Biochemist: The target is a YdeI/OmpD-associated family protein from an unclassified Zunongwangia, possibly just one domain of it: MLKYVAEATANQKLGAIVKPEISKQLILPPELKDLFKKDEELKKDFAKLPDCKQREYGEYIIEAKKESTKQRRLEKIIPLIKKGVGLNDHYRKT

The starting binder is an antibody Fv: VH: EVQLVESGGGLVKPGGSLKLSCAASGFTFSSYGMSWVRQTPEKRLEWVAMINKDGKYTYYPDSVKGRFTISRDNAKNTLYLQMSSLRSEDTAMYYCARVTSVGSFDYWGQGTLVTVSA VL: DIQMTQSPASQSASLGESVTITCLASQTIGIFLAWYQQKPGKSPQLLIYAASFLADGVPSRFSGSGSGTKFSFKISSLQAEDFVSYYCQQVPDDVLTFGGGTKLEIK

Backbone model:
Amino acid sequence: MLKYVAEATANQKLGAIVKPEISKQLILPPELKDLFKKDEELKKDFAKLPDCKQREYGEYIIEAKKESTKQRRLEKIIPLIKKGVGLNDHYRKT
Amino acid sequence: EVQLVESGGGLVKPGGSLKLSCAASGFTFSSYGMSWVRQTPEKRLEWVAMINKDGKYTYYPDSVKGRFTISRDNAKNTLYLQMSSLRSEDTAMYYCARVTSVGSFDYWGQGTLVTVSA
Amino acid sequence: DIQMTQSPASQSASLGESVTITCLASQTIGIFLAWYQQKPGKSPQLLIYAASFLADGVPSRFSGSGSGTKFSFKISSLQAEDFVSYYCQQVPDDVLTFGGGTKLEIK
């Protein structure tokens, strides 16, 4: 009881910026889960991605506030997931 | 072969209206988003409208919002741009473009010229 | 809204040389950037999508790189047909912006 409440309260009362262990925990938005129900091969391609890239995609969908933006983002990530790339590959000078 | 053919351009006075059309062929039109992009006399490219594959979502920059309306008729394989309250800065070559799933424009028409002049 | 700063506005080079064109986004756009070529009197043609992937039929002398806010486009071993105009485009969710363009001229 206090462990769960203390974690949330500690972020507020102590002024600490504690991000949940998002880098270790994947939360799939419902829209992405629905996409995978319709496309099993895409789901397999997604599962092959490293956890950091999976989180990038999940967060990208969650960040969209408008439904139209969310649908646009869902369309854009399909070919990238199939290529095995992330959204924020490191910057490289060439 | 993918083809996009624009029509409906012409000379119009400020405050006037014009409706552009884009006839699509060589692909399943209803499977793709579509866009209008214009090129000014200074050769700047400016995006002006986008519509998703079933027409449910439309997108506009602030510069044309409220004045331009993108629409599509998937039964006729045709994209439209209704322009109203036209200004001299709307003078441009208007291109119809197909939107890929990643959001880039992989096929463009040859354009139709719109001139807004007193 | 996101602004795209493309540089240089013009560039002179000789056949066989390499050139690099840069686009800067005012906000992070991930890898959602495209590059287009436009020959005089023609409509633009897609060269590169998602920052680094060549469109179908595009010669390998064209390349792109970058993510976030800074993107580069390179042409290696310039050929005569390459001395035309180039544009970047951020390819975001619901507002799209082009760079100002780069005209590549033969020395």
């Amino acid at each position: 009881m206090l462990k769960y409440v203390a974690e949330a309260t500690a972020n507020q009362k102590l002024g600490a910026i504690v991000k949940p262990e998002i880098s270790k925990q994947l939360i799939l938005p419902p829209e992405l889960k629905d996409l995978f129900k319709k496309d099993e091969e895409l789901k397999k391609d997604f599962a092959k991605l490293p956890d950091c890239k999976q989180r990038e995609y999940g967060e990208y969908i969650i960040e969209a506030k408008k439904e139209s933006t969310k649908q646009r983002r869902l369309e854009k990530i399909i070919p990238l997931i199939k290529k095995g790339v992330g959204l924020n590959d490191h910057y490289r000078k060439t | 072969e993918v083809q996009l053919v624009e029509s409906g351009g012409g000379l119009v006075k400020p405050g006037g209206s014009l409706k552009l059309s884009c006839a699509a062929s060589g692909f399943t039109f209803s499977s793709y988003g579509m866009s209008w992009v214009r090129q000014t006399p200074e050769k700047r490219l400016e995006w002006v409208a986008m519509i998703n594959k079933d027409g449910k979502y439309t997108y506009y920059p602030d510069s044309v919002k409220g004045r331009f309306t993108i629409s599509r008729d998937n039964a006729k394989n045709t994209l439209y741009l209704q322009m109203s309250s036209l200004r001299s800065e709307d003078t441009a070559m208007y291109y119809c473009a197909r939107v890929t799933s990643v959001g880039s424009f992989d096929y463009w028409g040859q354009g139709t010229l719109v001139t807004v002049s007193a | 809204d996101i602004q795209m700063t493309q540089s240089p506005a013009s560039q002179s080079a000789s056949l066989g040389e390499s050139v690099t064109i840069t686009c800067l986004a005012s906000q992070t756009i991930g890898i959602f950037l495209a590059w287009y070529q436009q020959k005089p009197g023609k409509s633009p043609q897609l060269l590169i999508y998602a920052a680094s992937f060549l469109a179908d039929g595009v010669p390998s002398r064209f390349s792109g790189s970058g993510s976030g806010t800074k993107f580069s486009f390179k042409i290696s071993s310039l050929q005569a047909e390459d001395f035309v105009s180039y544009y970047c485009q951020q390819v975001p969710d619901d507002v799209l912006t082009f760079g100002g363009g780069t005209k590549l001229e033969i020395k």

Where do they meet?

Structural biologist: On a largely helical, lysine- and arginine-rich surface spanning Tyr60 to Lys83, and the following loop out to Tyr91. The heavy chain lies near Ser68, Arg72 and Pro79, while the light chain reaches Tyr60, Lys76, Leu80 and Leu87. Binder residues carry H: or L:, target residues have no prefix, and numbering runs sequentially along each chain. Every structure and binding outcome here is computed rather than measured.

Biochemist: What's the verdict on H:G103K with L:D93W?

Structural biologist: Unfavourable, with far weaker predicted binding. L:Asp93 forms salt bridges with Arg73 and Lys76, and H:Gly103 grazes Arg72 and Lys76. The mutant can't be placed reliably, but removing an acid and adding a base plausibly suits this positive patch poorly.

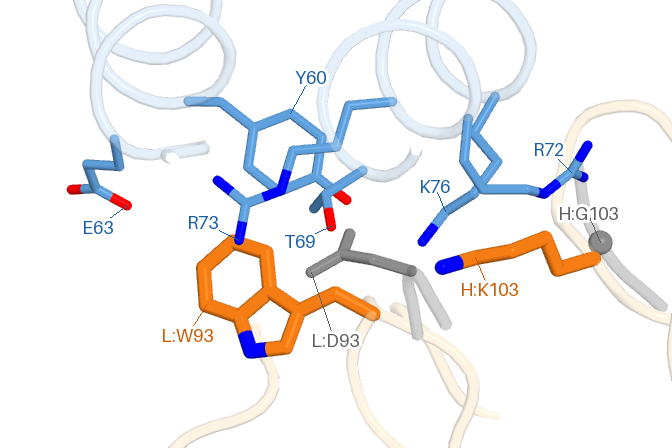
L:D93W and H:G103K laid onto the earlier pose near Arg72, Arg73 and Lys76, with old side chains gray, new ones orange and target residues blue. These views use one predicted model apiece and draw its polar contacts as dashes; some don't hold up in repeat predictions, and the text doesn't count them.

Biochemist: Does the H:S101H, L:I31F mutant retain less affinity than the running best?

Structural biologist: Yes, it's predicted to retain less. H:Ser101 touches Pro79 and L:Ile31 nestles against Leu80 and Leu87, and each makes a backbone hydrogen bond to the target. Rings might crowd those close approaches, though the mutant's pose is too uncertain to tell.

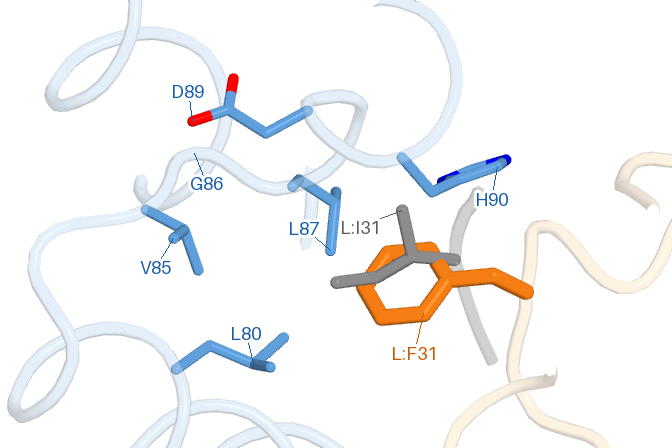
L:I31F with target Leu80, Val85 and Leu87.

Biochemist: Is binding preserved with H:Y57D?

Structural biologist: No, it's reduced in the prediction. H:Tyr57 rests against Glu67, Ser68 and Gln71. No dependable pose emerges, but aspartate would offer less reach and put negative charge near Glu67.

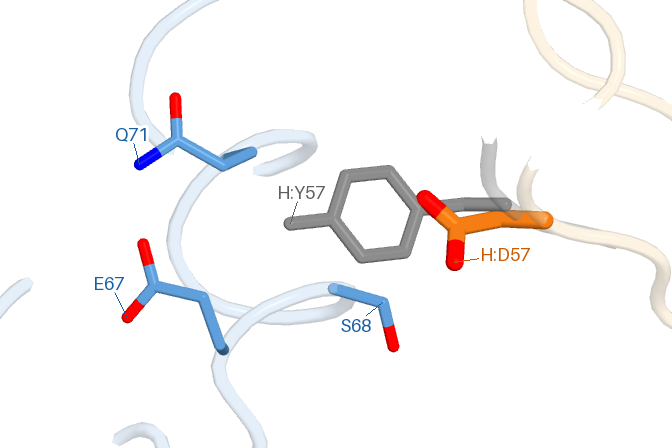
H:Y57D with target Glu67, Ser68 and Gln71.

Biochemist: Is the L:F32I, L:F53L mutant worse at binding than the running best?

Structural biologist: Yes, it's predicted to be far worse. L:Phe32 sits among Tyr60, Lys76, Leu80 and Leu87, and L:Phe53 covers Lys83 and Val85. Smaller aliphatic groups probably fill these spaces less well, but the placement is unresolved and this pair can't apportion the loss.

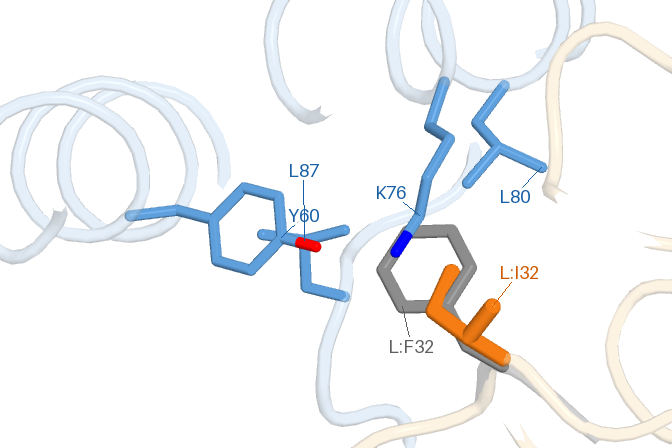
L:F32I laid onto the earlier pose, with target Tyr60, Lys76, Leu80 and Leu87.

Biochemist: What does H:S101Q with L:G30L do to binding?

Structural biologist: It greatly strengthens predicted binding. L:Gly30 only brushes Leu87 and Asn88, whereas leucine settles against Tyr60 and Leu87, presumably burying hydrophobic surface. H:Gln101 keeps serine's contact with Pro79 but loses the backbone hydrogen bond to Lys76. The credit belongs to the pair, and both carry forward in the new running best.

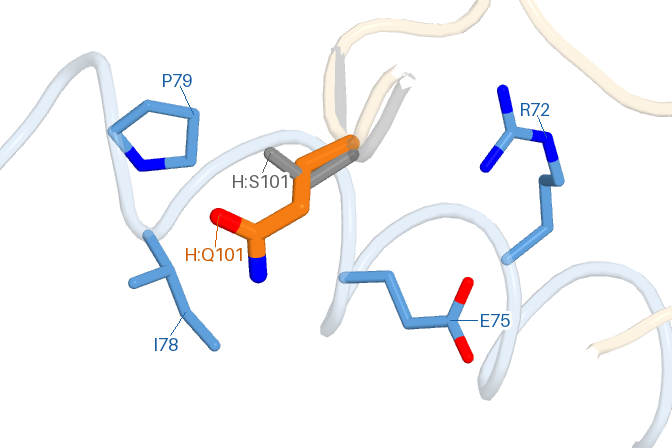
H:S101Q with target Glu75, Ile78 and Pro79.

Biochemist: Is L:A50R tolerated without loss of affinity?

Structural biologist: No, predicted affinity falls steeply. L:Ala50 just reaches Leu80. The mutant has no trustworthy pose, but I suspect a long, positive side chain fits badly beside that leucine and the nearby Lys83.

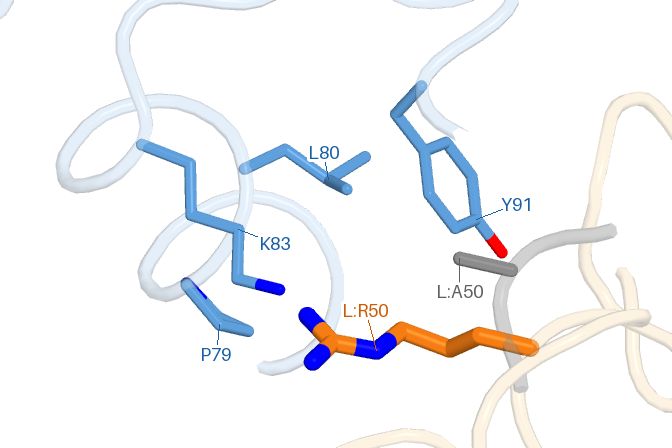
L:A50R with target Pro79, Leu80 and Lys83.

Biochemist: What's the verdict on H:G103S plus L:F32L?

Structural biologist: Unfavourable, with weaker modelled binding. H:Ser103 turns glycine's glancing contact with Arg72 into a hydrogen bond, and the L:Asp93 backbone gains one there too. But L:Leu32 keeps only Lys76, giving up Tyr60, Leu80 and Leu87. That lost packing may outweigh the polar gains.

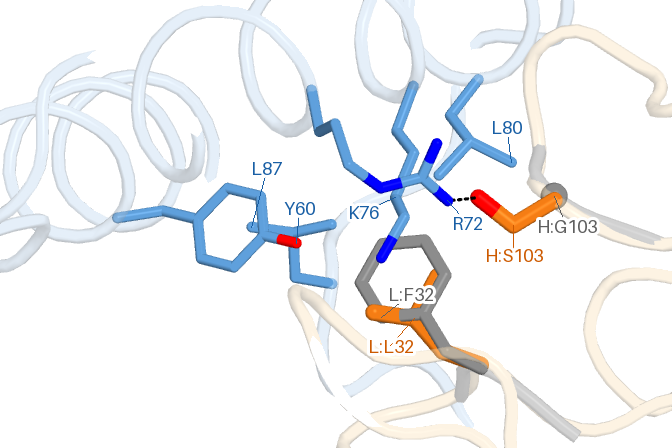
L:F32L and H:G103S with target Tyr60, Arg72, Lys76, Leu80 and Leu87.

Biochemist: Does the H:Y59Q, H:Q101N mutant retain less affinity?

Structural biologist: Yes, less is expected. H:Tyr59 leans on Ser68 and hydrogen-bonds to its backbone, while glutamine merely skims Arg72. H:Asn101 still meets Pro79, and the L:Pro92 backbone loses its hydrogen bond to Lys76. Uncompensated losses could explain this, though neither substitution is isolated.

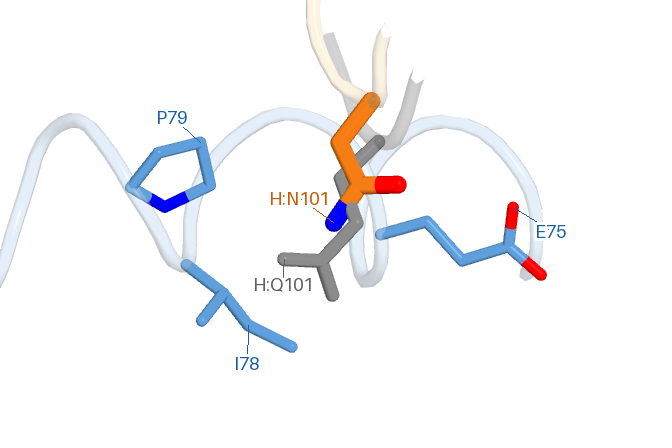
H:Q101N with target Glu75, Ile78 and Pro79.

Biochemist: Is binding preserved with H:Y59D?

Structural biologist: Yes, essentially preserved in the prediction. Aspartate trades the Ser68 contacts for a salt bridge with Arg72. Elsewhere, H:Gln101 gains a hydrogen bond to the Glu75 backbone, while H:Tyr57 leaves Gln71 and L:Pro92 lets go of Lys76. The exchanges seem to cancel, and the running best keeps tyrosine.

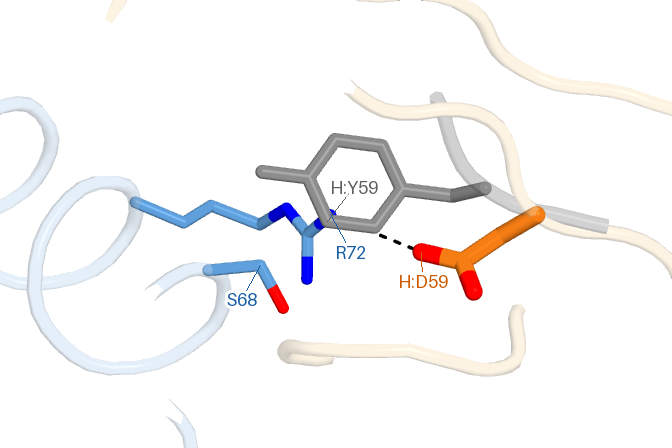
H:Y59D with target Ser68 and Arg72.

Biochemist: Is the L:L30E, L:D94N mutant worse at binding?

Structural biologist: Yes, far worse by prediction. L:Leu30 lies against Tyr60 and Leu87, and L:Asp94 hydrogen-bonds to Thr69. With no credible pose, I can only infer that a charge on the hydrophobic patch, one less acid near the basic helix, or both are costly.

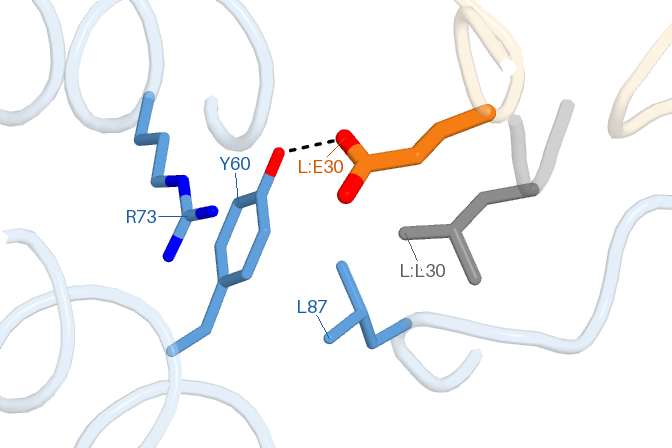
L:L30E with target Tyr60, Arg73 and Leu87.

Biochemist: What does H:Q101D with H:V102W do?

Structural biologist: It sharply weakens predicted binding. H:Asp101 still touches Pro79, and H:Trp102 meets Pro79 and Leu80 as valine does, so the contacts don't explain the drop. Tryptophan's bulk or an acid near Glu75 might be responsible.

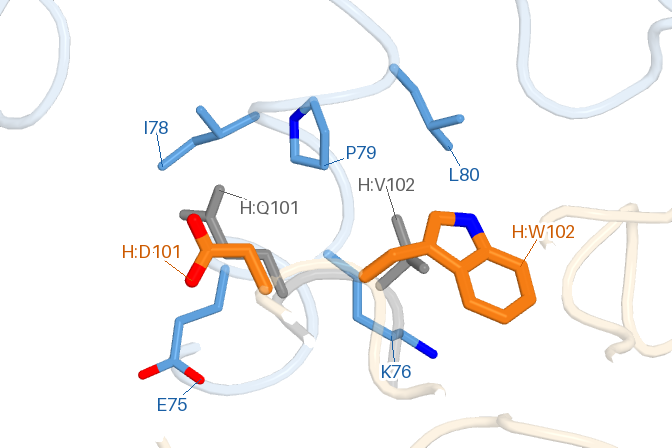
H:V102W and H:Q101D with target Glu75, Pro79 and Leu80.

Biochemist: Is H:Y57R with L:P92H tolerated without loss of affinity?

Structural biologist: Yes, and predicted affinity even improves greatly. H:Arg57 keeps tyrosine's contacts with Ser68 and Gln71 and adds a salt bridge to Glu75. L:His92 retains the backbone hydrogen bonds to Tyr60 and Lys76 and now also rests against Tyr60. The backbones of L:Val91 and L:Asp93 gain hydrogen bonds to Arg72, although L:Asp93 loses Thr69 and its Arg73 salt bridge. Either substitution could drive the gain, and both join the running best.

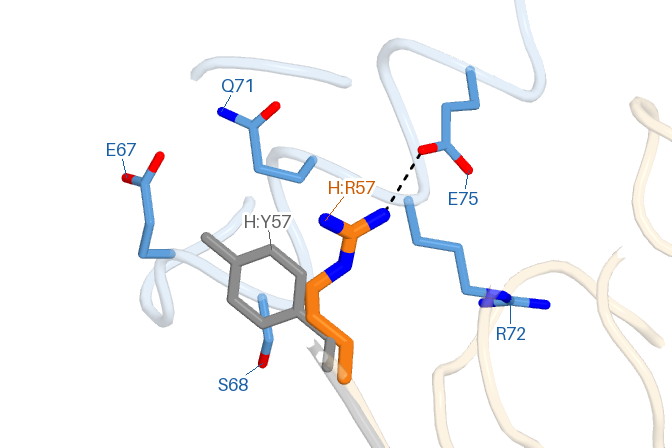
H:Y57R with target Ser68, Gln71 and Glu75.

Biochemist: What's the verdict on L:F53L alone?

Structural biologist: Unfavourable, with weaker computed binding. Leucine still touches Lys83, perhaps less snugly than a flat ring. Further away, H:Arg57 loses Gln71 and H:Tyr59 loses Ser68. New contacts from L:Ser67 to Asp89 and from L:Asp93 to Arg73 apparently don't compensate.

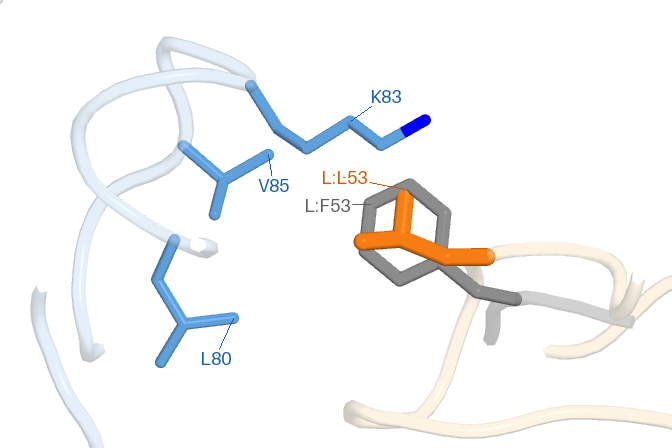
L:F53L with target Leu80, Lys83 and Val85.

Biochemist: Does the L:L30F mutant retain less affinity than the running best?

Structural biologist: No, it's predicted to hold more. Phenylalanine meets the same Tyr60 and Leu87, probably covering them more fully than leucine. L:His92 now hydrogen-bonds to Tyr60 through its side chain instead of its backbone, which gains a bond to Arg72. This becomes the running best.

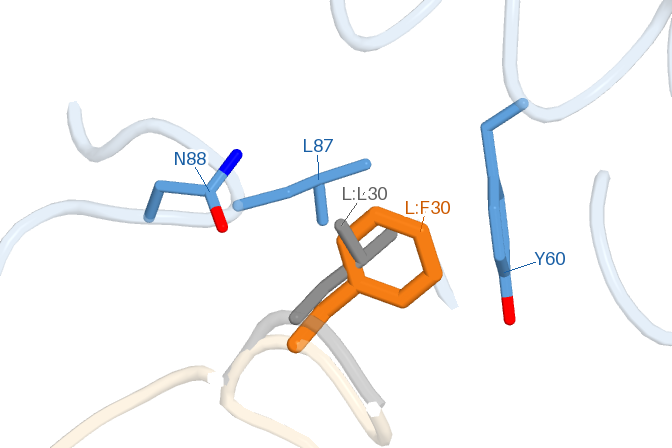
L:L30F with target Tyr60, Leu87 and Asn88.

Biochemist: Is binding preserved with L:F30D and L:L96F?

Structural biologist: No, it's greatly reduced in the model. L:Asp30 keeps Leu87 but loses Tyr60, while L:Phe96 presses on Arg72, which leucine hardly reaches. The pose shifts, and the heavy chain's contacts with Gln71 through H:Arg57 and Ser68 through H:Tyr59 disappear. An acid at L:30 is again suspect, though again it comes with a second substitution.

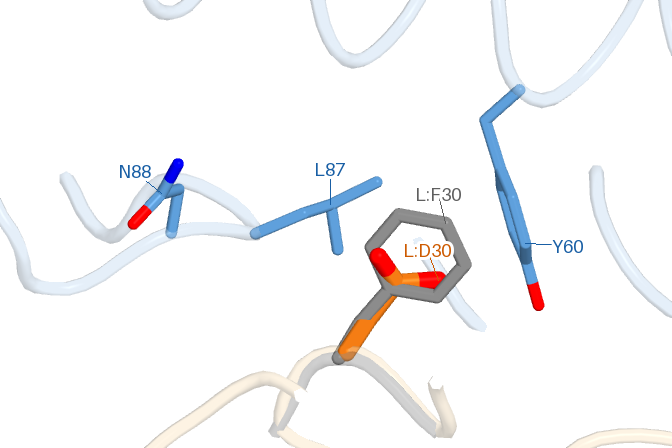
L:F30D with target Tyr60, Leu87 and Asn88.

Biochemist: Is the L:Y49F, L:L96Y mutant worse at binding?

Structural biologist: Yes, it's expected to be worse. L:Phe49 stays against Lys83 but lacks the hydroxyl that hydrogen-bonds to it. L:Tyr96 gains a hydrogen bond to Arg72 and L:Asp93 regains its Arg73 salt bridge, yet those same heavy-chain contacts vanish. They also vanish with L:F53L, so I wouldn't pin that on a ring at L:96.

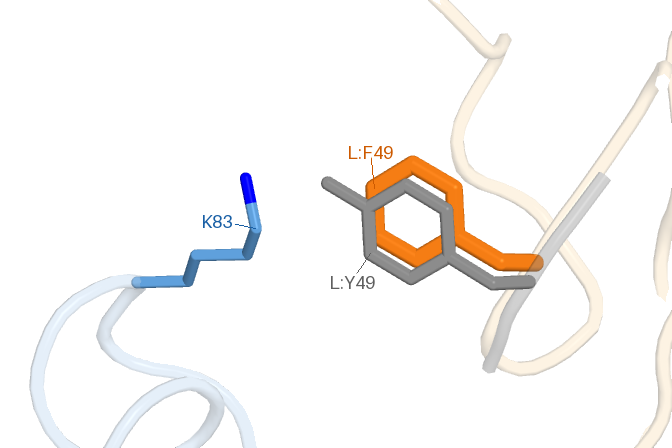
L:Y49F with target Lys83.

Biochemist: What does L:F30Y do to binding?

Structural biologist: Nothing notable, as predicted binding holds steady. The ring stays on Tyr60 and Leu87 and its hydroxyl hydrogen-bonds to Glu63, while L:Ser67 loses its packing against His90. The ring itself seems to be what counts, and the running best keeps phenylalanine.

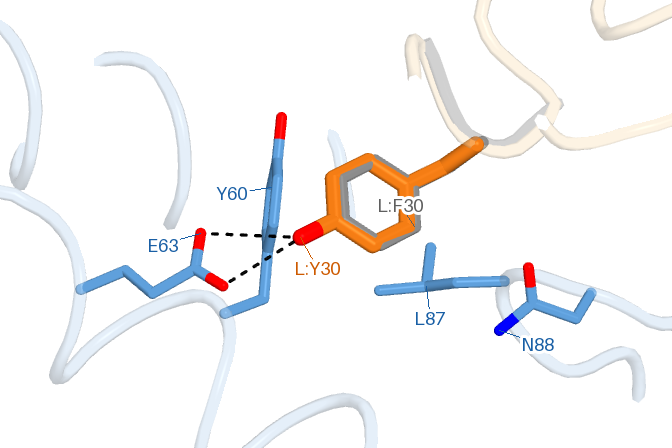
L:F30Y with target Tyr60, Glu63 and Leu87.

Biochemist: Is L:F32S tolerated without loss of affinity?

Structural biologist: No, much of the predicted affinity is lost. The pose becomes indeterminate, and serine is presumably too small and polar to span Tyr60, Lys76, Leu80 and Leu87. This single substitution supports what the paired isoleucine and leucine mutants suggest about that ring.

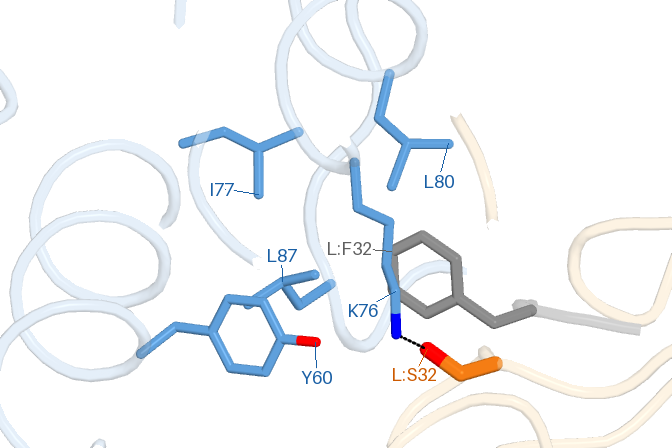
L:F32S with target Tyr60, Lys76, Leu80 and Leu87.

Biochemist: Which design comes out best overall?

Structural biologist: The one carrying H:Y57R, H:S101Q, L:G30F and L:P92H, which has a confidently modelled interface and far better predicted binding than the start: VH: EVQLVESGGGLVKPGGSLKLSCAASGFTFSSYGMSWVRQTPEKRLEWVAMINKDGKRTYYPDSVKGRFTISRDNAKNTLYLQMSSLRSEDTAMYYCARVTQVGSFDYWGQGTLVTVSA VL: DIQMTQSPASQSASLGESVTITCLASQTIFIFLAWYQQKPGKSPQLLIYAASFLADGVPSRFSGSGSGTKFSFKISSLQAEDFVSYYCQQVHDDVLTFGGGTKLEIK

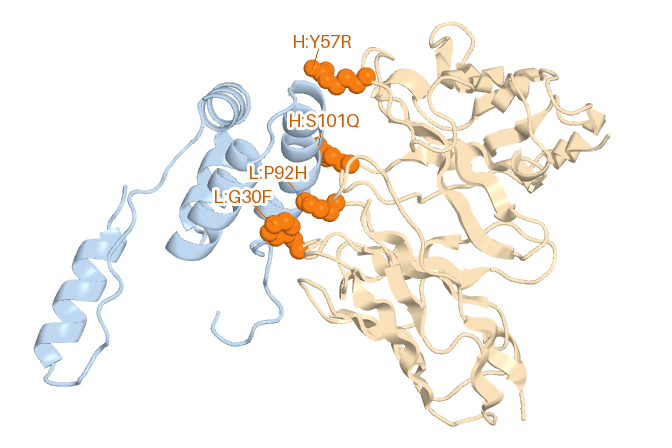
The whole final complex, with the target pale blue, the binder pale orange and side chains that differ from the start as orange spheres.

Biochemist: So what does this target want from a binder?

Structural biologist: The predictions favor hydrophobic cover over Tyr60, Leu80 and Leu87, with phenylalanine at L:32, phenylalanine or tyrosine at L:30, and L:Ile31 alongside. At Lys83 they favor phenylalanine at L:53, and the best design keeps the hydrogen-bonding L:Tyr49 there too.

Along the basic helix, they favor backbone hydrogen bonds from L:Val91, L:His92 and L:Asp93 to Arg72 or Lys76, with L:Asp94 pairing with Arg72 and the histidine side chain on Tyr60. On the heavy chain, H:Arg57 covers Ser68 and Gln71, though its Glu75 salt bridge is absent from the final model. H:Gln101 meets Pro79, H:Val102 meets Leu80, and H:59 accepts tyrosine or aspartate.

They argue against shrinking L:Phe32 or L:Phe53, arginine at L:50 and aspartate at H:57. Acids at L:30 and bulky replacements at L:31, L:93, L:96, H:102 or H:103 also look risky, although that evidence comes only from paired substitutions.